Mutating a minibinder against a DUF218 domain-containing protein

The target is a DUF218 domain-containing protein from Candidatus Uhrbacteria bacterium.

Target sequence: MNSRRIEAVTVMFCGPHDNDGMVSFRRVDHAITVANRESSPLLLAGDARRGYDLVLFRIRAIEGGVRDVQNLYHPKANTLSDAGSLARQLLTPRFQQVVEILLVTDSWHMARASCMLAGELARICQGRTFTLVSKDVTIGPTPPEHVLDGELRGKEDYLRGAYGQRAVVQPFGKPSAGRV

Starting binder sequence: MTAIIIIYYNDDGDVVRTVASNARLLSVERDDDDDTVTFTYEVNGDDPRTYTPKLYEGHPILLIILDFD

Co-folded model of the target and the binder:
Amino acid sequence: MNSRRIEAVTVMFCGPHDNDGMVSFRRVDHAITVANRESSPLLLAGDARRGYDLVLFRIRAIEGGVRDVQNLYHPKANTLSDAGSLARQLLTPRFQQVVEILLVTDSWHMARASCMLAGELARICQGRTFTLVSKDVTIGPTPPEHVLDGELRGKEDYLRGAYGQRAVVQPFGKPSAGRV
Amino acid sequence: MTAIIIIYYNDDGDVVRTVASNARLLSVERDDDDDTVTFTYEVNGDDPRTYTPKLYEGHPILLIILDFD
């Protein structure tokens, strides 16, 4: 019997896009650092057109010392499917004790990724509560403006019910003068 | 069914933590004296539970209530 419970996982969203691969490999290196520091399994979510990138990412993670690496492959991955793949994996017996998720993705993607992952976790993993800890990476050039606009639009679409859910949003906190 | 998502931001406006629960929100109570907000919610028909995050010097906490079709 293994005396160690799996109460936390590190998940990397392997990339909403991979222009030349270099950002994706830098993202994997950050995920390796997080997983090793937390002594957690590392879950790699994304697509690997023709199955290639996730294989390379897993090999890199193993060579970087991560003992427990698992790919969450989807053939046409996007943020929603990455979130869904993780949520479904957390239903398996091995991960039923998980309460903390260390989410690795780019800083510019974290707001949408964390929001959509939270929604899909709540939808799929009924009766459970998760804490997502942002472990974003700031590596590579700033994305073009249309990519950043897509982040805002995609998050708004999720909350507006484009994927079959409706949201009510309530901020709490007293804004400083001039902040809104 | 419903979900509760609570998003915490740092001073720079970055998301640092998100709590996700499949839960039905029963009430939200703000205590301006303590700068806290308390969420009362129900999971799987169990007895109601509470969660009281602290509003660190006015930093926003965003509550999102999702209603799934």
């Amino acid at each position: 019997m293994n005396s160690r419970r799996i109460e936390a996982v590190t998940v990397m969203f392997c990339g909403p896009h991979d222009n030349d691969g270099m950002v994706s490999f830098r993202r994997v290196d950050h995920a390796i650092t997080v997983a090793n520091r937390e002594s957690s399994p590392l879950l790699l979510a994304g697509d690997a057109r023709r199955g290639y990138d996730l294989v390379l990412f897993r090999i890199r993670a193993i060579e970087g010392g991560v003992r427990d690496v698992q790919n969450l492959y989807h053939p046409k991955a996007n943020t929603l499917s990455d979130a869904g793949s993780l949520a479904r994996q957390l239903l398996t017996p091995r991960f039923q004790q998980v309460v903390e998720i260390l989410l690795v993705t780019d800083s510019w993607h974290m707001a949408r990724a964390s929001c959509m992952l939270a929604g899909e976790l709540a939808r799929i993993c009924q009766g459970r509560t998760f804490t997502l800890v942002s472990k974003d990476v700031t590596i590579g050039p700033t994305p073009p403006e249309h990519v950043l606009d897509g982040e805002l639009r995609g998050k708004e679409d999720y909350l507006r019910g484009a994927y079959g859910q409706r949201a009510v949003v309530q901020p709490f906190g007293k804004p400083s003068a001039g902040r809104v | 069914m419903t979900a509760i998502i609570i998003i915490y931001y740092n001073d720079d406006g970055d998301v640092v933590r998100t709590v996700a629960s499949n839960a039905r929100l029963l009430s939200v109570e703000r205590d301006d004296d303590d700068d806290t907000v308390t969420f009362t919610y129900e999971v799987n028909g169990d007895d109601p539970r509470t969660y009281t995050p602290k509003l660190y010097e006015g930093h926003p906490i965003l509550l999102i209530i999702l209603d799934f079709d």

All structures and binding outcomes described here are computational predictions, and none has been measured.

The first variant carries the binder mutations A20->I and L62->E, and is expected to enhance affinity over the starting design. In strand 2, A20 packs against target A118 and pairs its backbone with F130, whereas I20 only grazes R128 and T129. In strand 6, E62 keeps the leucine's contact with target P171 but not with V169. Binder D14 gains a salt bridge to target K135, while other strand 2 contacts disappear. The gain may come from this strand settling into a new alignment, though neither mutation can be credited alone. This variant becomes the baseline.

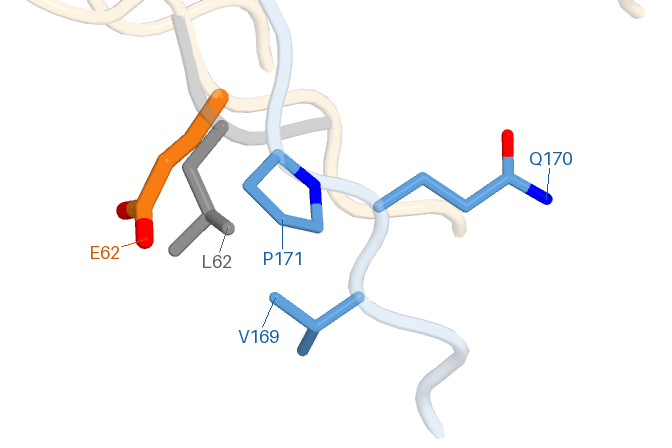
L62->E near target V169, Q170 and P171, with the old side chain gray, the new one orange and target residues blue. These views use one predicted model apiece and draw its polar contacts as dashes; the text goes by what most predictions agree on, which may be fewer bonds.

Combining I5->Y, F68->E and D69->Y is predicted to weaken binding greatly. In strand 1, Y5 still packs against target A118 and adds a hydrogen bond to the G119 backbone. At the binder's C-terminus, however, E68 gives up the phenylalanine's packing on target A122, R123 and Q165, and Y69 loses the aspartate's salt bridge to R166. These losses may add up, and the baseline stands.

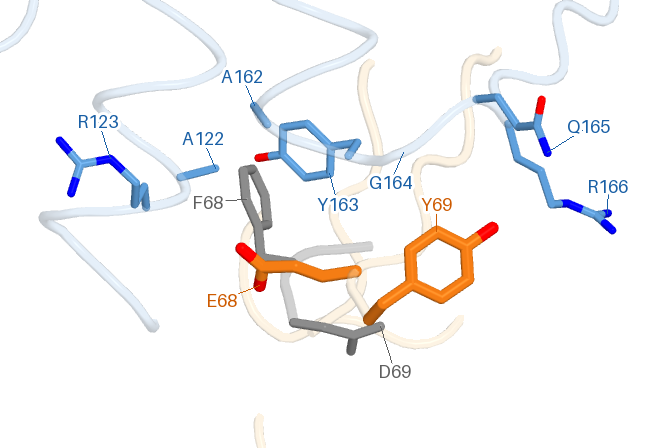
F68->E and D69->Y with target A122, R123, Q165 and R166.

E62->R scores about level with the baseline and is not adopted. Both side chains pack against target P171, although arginine brings a like charge close to target K155. Tolerance of the charge reversal suggests that an acid is not essential here.

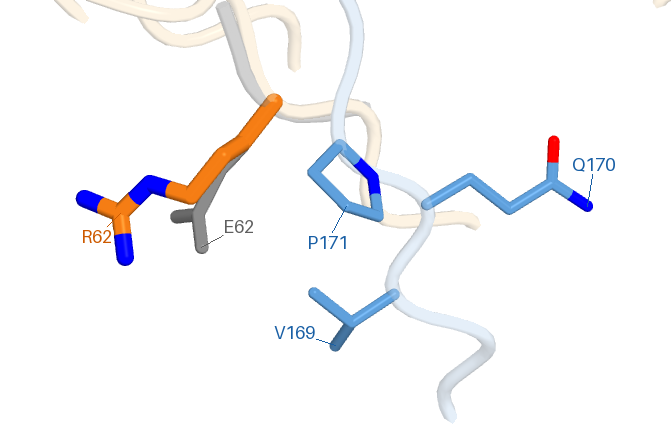
E62->R beside target V169, Q170 and P171.

The pair N10->F and S21->P is expected to reduce affinity. Position 10, in strand 1, only brushes target V133 with either residue. S21 hydrogen-bonds to the backbone of target R128, while P21 merely packs against A122, Q126 and R128. Proline has neither a hydroxyl nor a backbone NH, which may unsettle the end of strand 2. The binder also shifts, pulling its V28 and F39 off target F172. Both mutations are discarded.

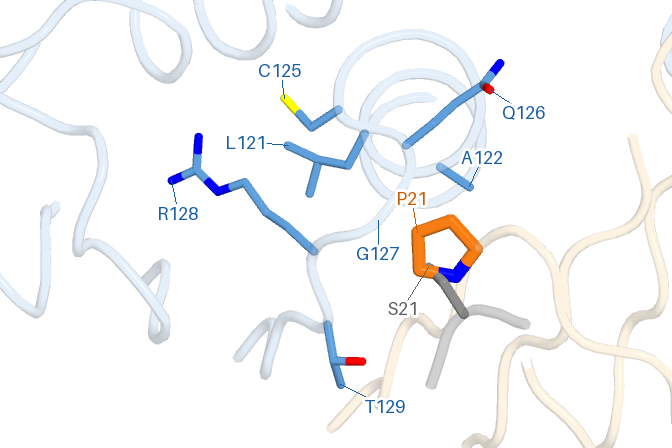
S21->P among target A122, Q126 and R128.

With V15->I and L66->V, predicted affinity is essentially unchanged, so the baseline stays. I15 retains the hydrogen bonds to target S134, as one might expect of bonds made by the binder's backbone. In strand 6, the shorter V66 packs against target Y163 in place of A167, apparently an even exchange.

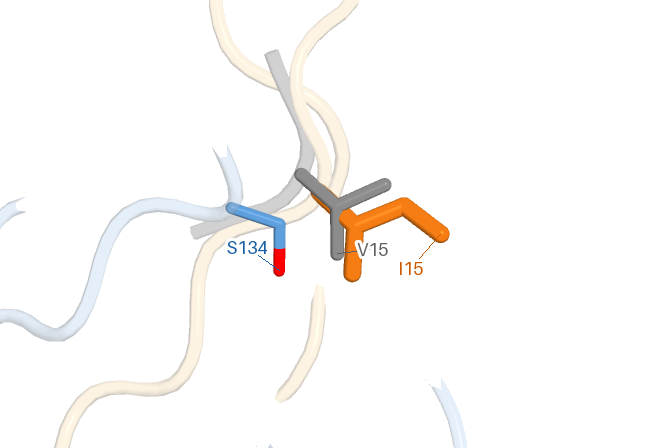
V15->I next to target S134.

A variant with I4->L, R17->H and F39->V is predicted to strengthen binding. Position 4, in strand 1, has no lasting contact with the target before or after, and V39, in strand 4, loses the phenylalanine's packing on target F172. H17 gives up the arginine's hydrogen bond to target S114, but keeps its packing on S114 and L132 and its backbone pairing with L132, and now also touches A118. A compact ring may suit this site between target helix and strand, though its contribution is not isolated. All three mutations enter the baseline.

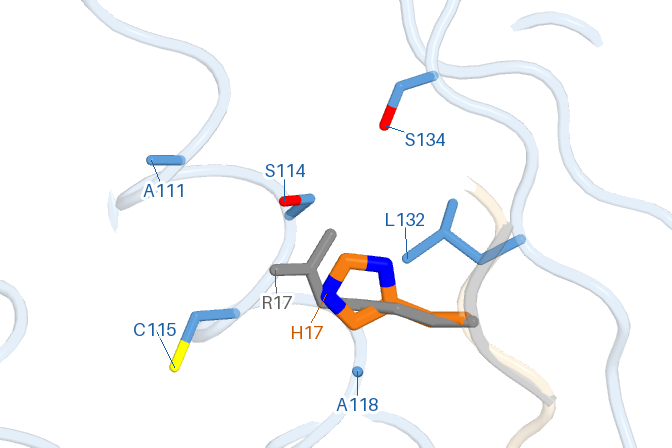
R17->H with target S114, A118 and L132.

I64->A leaves the predicted affinity about where it was. The isoleucine in strand 6 packs against target L159, while alanine barely reaches Q165 and R166. The binder shifts, and its V28 and V37 now pack against target V169, which may compensate. The baseline keeps I64.

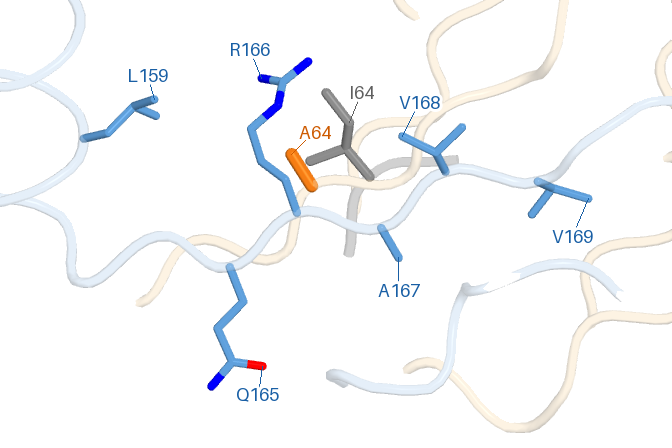
I64->A near target L159, Q165 and R166.

Together, L55->M and L63->V score on a par with the baseline. In a binder loop, M55 loses the leucine's contact with target G173. In strand 6, V63 only skims target Q170, with which L63 pairs its backbone. The contacts do not explain why these losses cost so little, and neither mutation is kept.

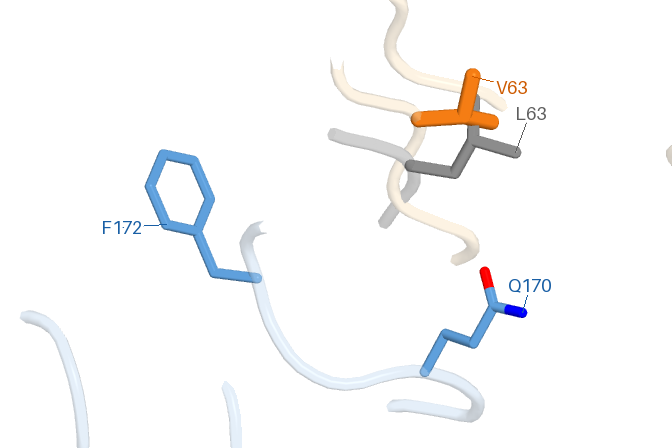
L63->V, from the double mutant, with target Q170 and F172.

On its own, L63->V is again predicted to make little difference. This time valine preserves the backbone pairing with target Q170 and packs against F172, so a smaller hydrophobic residue seems adequate. L63 remains in the baseline.

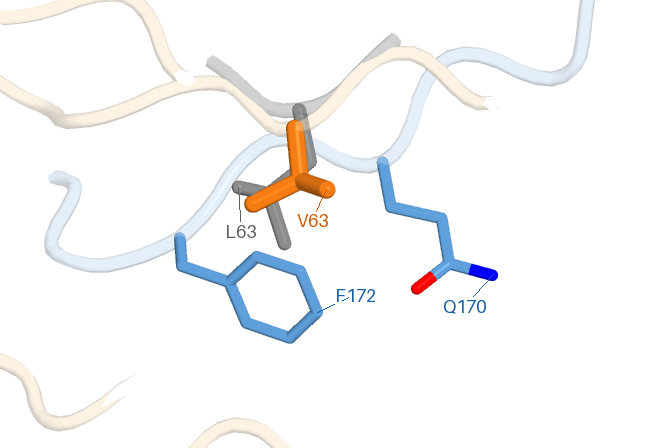
L63->V, as a single mutation, with target Q170 and F172.

F68->G is expected to have little effect on affinity and is set aside. Glycine loses all the ring's packing against target A122, R123 and Q165, although binder M1 moves from target Q126 to R123. Loss of the ring alone is therefore unlikely to explain the large drop with I5->Y, F68->E and D69->Y. The glutamate itself or the accompanying mutations are more probable causes.

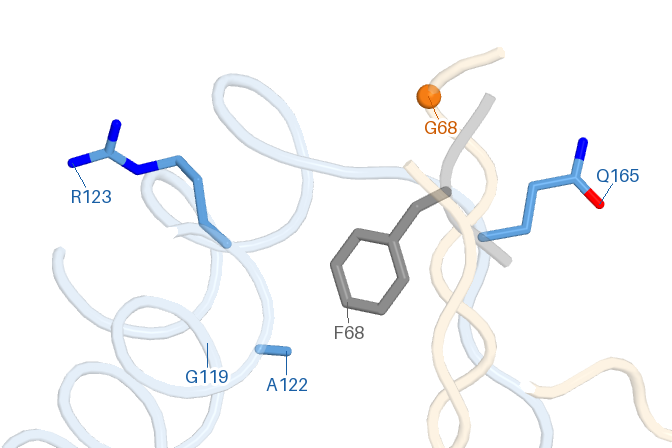
F68->G opposite target G119, A122, R123 and Q165.

Reversing a charge in strand 3 with R30->E gives a variant that scores much like the baseline, which is retained. E30 no longer packs against target G173, but still hydrogen-bonds to its backbone. The sign of the charge appears to matter little here.

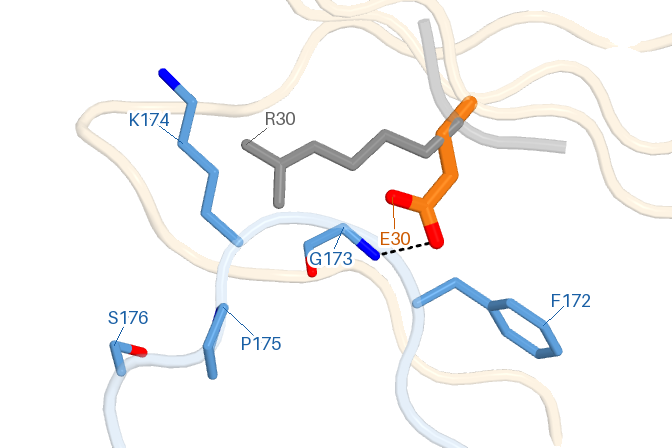
R30->E near target F172, G173 and K174.

For I5->M, no appreciable change in binding is predicted. Methionine packs against target A118 as isoleucine does, suggesting that either nonpolar side chain can cover this patch of helix. I5 stays.

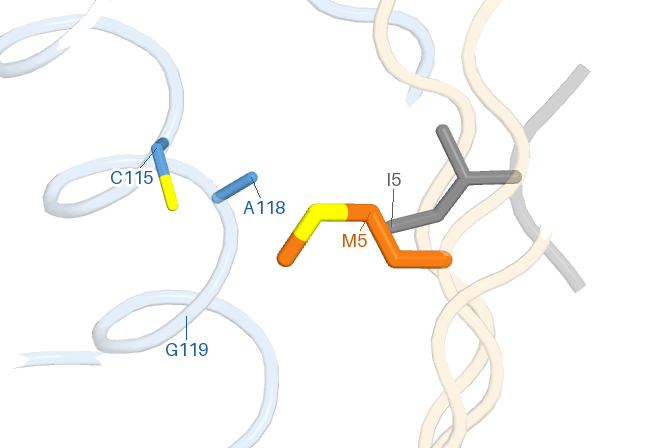
I5->M facing target C115, A118 and G119.

N22->L, in the loop after strand 2, also scores close to the baseline and is not carried forward. Leucine replaces the asparagine's hydrogen bond to the target G127 backbone with packing against Q126. Binder S21 switches its own hydrogen bond from target A122 to G127, perhaps making up the difference.

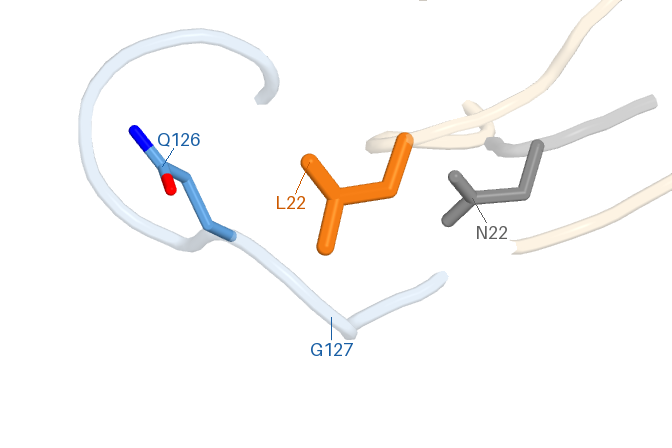
N22->L beside target Q126 and G127.

The combination of N10->I, D14->N and V28->Y is predicted to weaken binding. I10 loses an already marginal contact with target V133. Neutral N14 cannot form the aspartate's salt bridge to target K135, and its packing on V133 and K135 fades. In strand 3, Y28 loses the valine's contact with target F172. Either of the last two changes could plausibly account for the decline, and the baseline is kept.

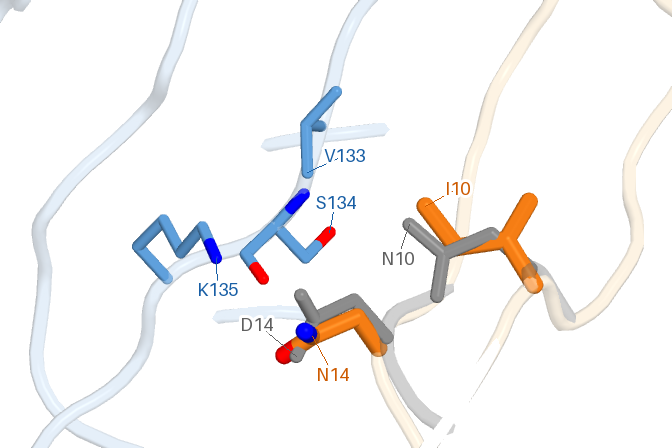
D14->N and N10->I near target V133, S134 and K135.

T18->I scores above the baseline. The threonine in strand 2 only grazes target F130 and T131, whereas isoleucine packs against T131. Both residues are beta-branched and suit a strand, but isoleucine offers more nonpolar surface, which probably lets it cover the neighbouring target side chain. The predicted gain belongs to this mutation alone, and it joins the baseline.

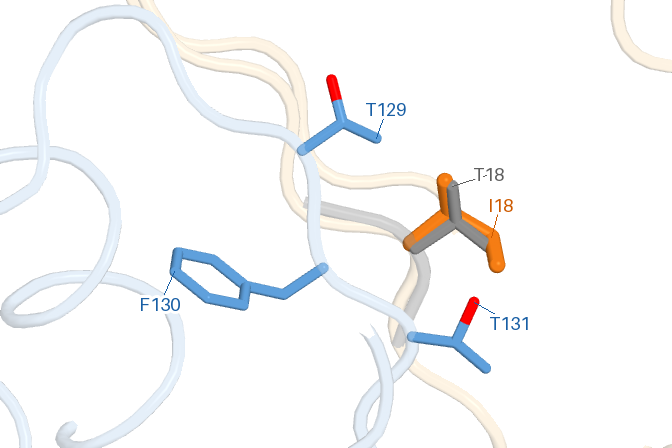
T18->I alongside target T129, F130 and T131.

I64->L is expected to leave affinity much the same, and is not adopted. Leucine maintains the packing against target L159. Taken with the alanine variant, this suggests that position 64 makes few demands on side-chain shape.

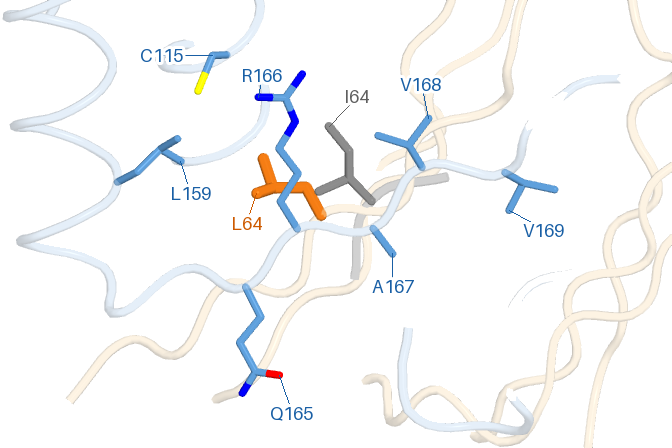
I64->L near target L159, A167 and V169.

V15->L likewise scores about even with the baseline, so valine stays. The hydrogen bonds to target S134 persist, as they do with isoleucine, consistent with a position that contributes mainly through its backbone.

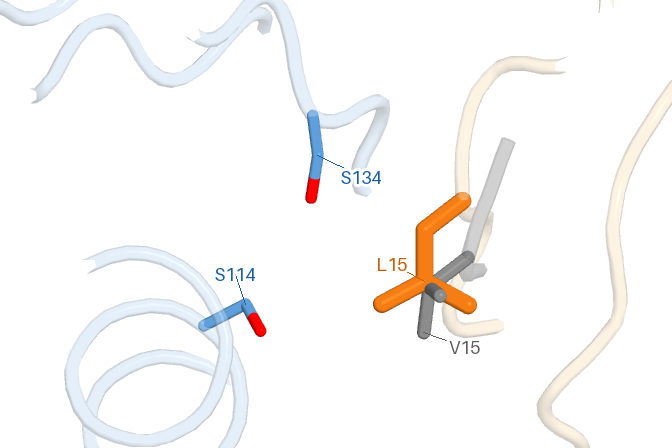
V15->L with target S114 and S134.

A variant combining L25->P, D32->V and L63->E scores far below the baseline. No reliable bound arrangement is predicted, so its contacts cannot be read. In the baseline, neither L25 in strand 3 nor D32 in a loop steadily touches the target, while L63 pairs with target Q170 and packs against F172. Proline may disrupt the binder's own sheet, and glutamate may be a poor partner for the aromatic ring, but the effects cannot be separated. The variant is rejected.

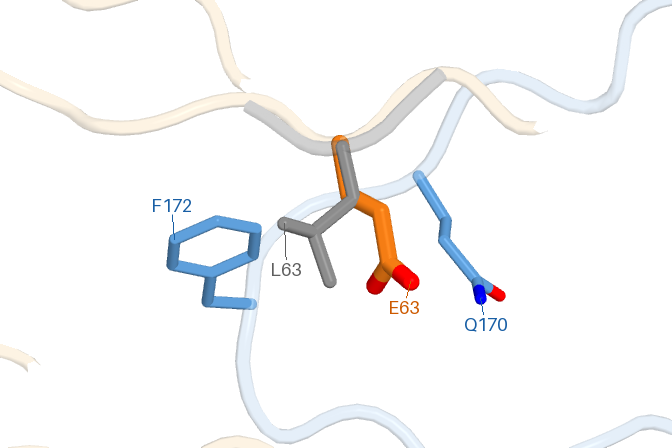
L63->E with target Q170 and F172.

The best design overall is the baseline established by T18->I, which also carries I4->L, R17->H, A20->I, F39->V and L62->E. It has a confidently modelled interface and is predicted to bind much more strongly than the starting design.

Final binder sequence: MTALIIIYYNDDGDVVHIVISNARLLSVERDDDDDTVTVTYEVNGDDPRTYTPKLYEGHPIELIILDFD

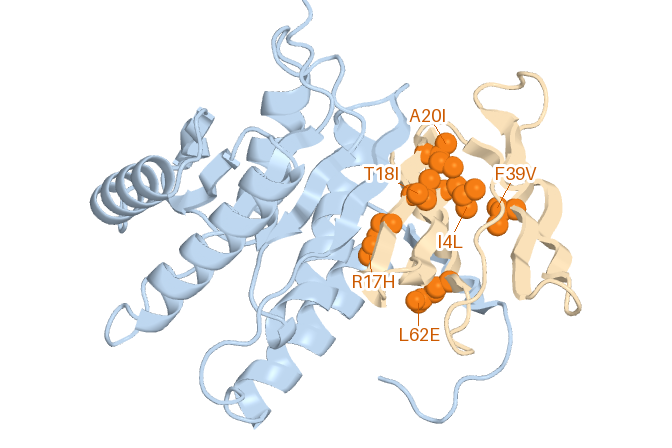
The final complex, with the target pale blue, the binder pale orange and side chains that differ from the start as orange spheres.

The predictions favor a binder that pairs with two target strands. Binder positions 15, 17 and 19 form backbone hydrogen bonds with target S134, L132 and F130, while positions 61, 63, 65 and 67 do the same with F172, Q170, V168 and R166. Both stretches therefore call for residues compatible with a strand.

Among side chains, the clearest predicted preference is for isoleucine over threonine at binder position 18, against target T131. The best design also places aspartate at 14 beside target K135, histidine at 17 against S114, A118 and L132, and valine at 28 against F172, although the evidence for these comes from combined mutations. Modest hydrophobic residues suit position 5, on target A118, and position 63, on F172. Positions 15, 22, 30, 62 and 64 tolerate the alternatives tried, and position 68 can do without its ring.

The predictions argue against proline in the binder's strands at 21 or 25, glutamate at 63, removing the charge at 14 while enlarging 28, and pairing tyrosine at 5 with glutamate at 68 and tyrosine at 69. Each of these warnings comes from a variant with several mutations, so none identifies a single cause.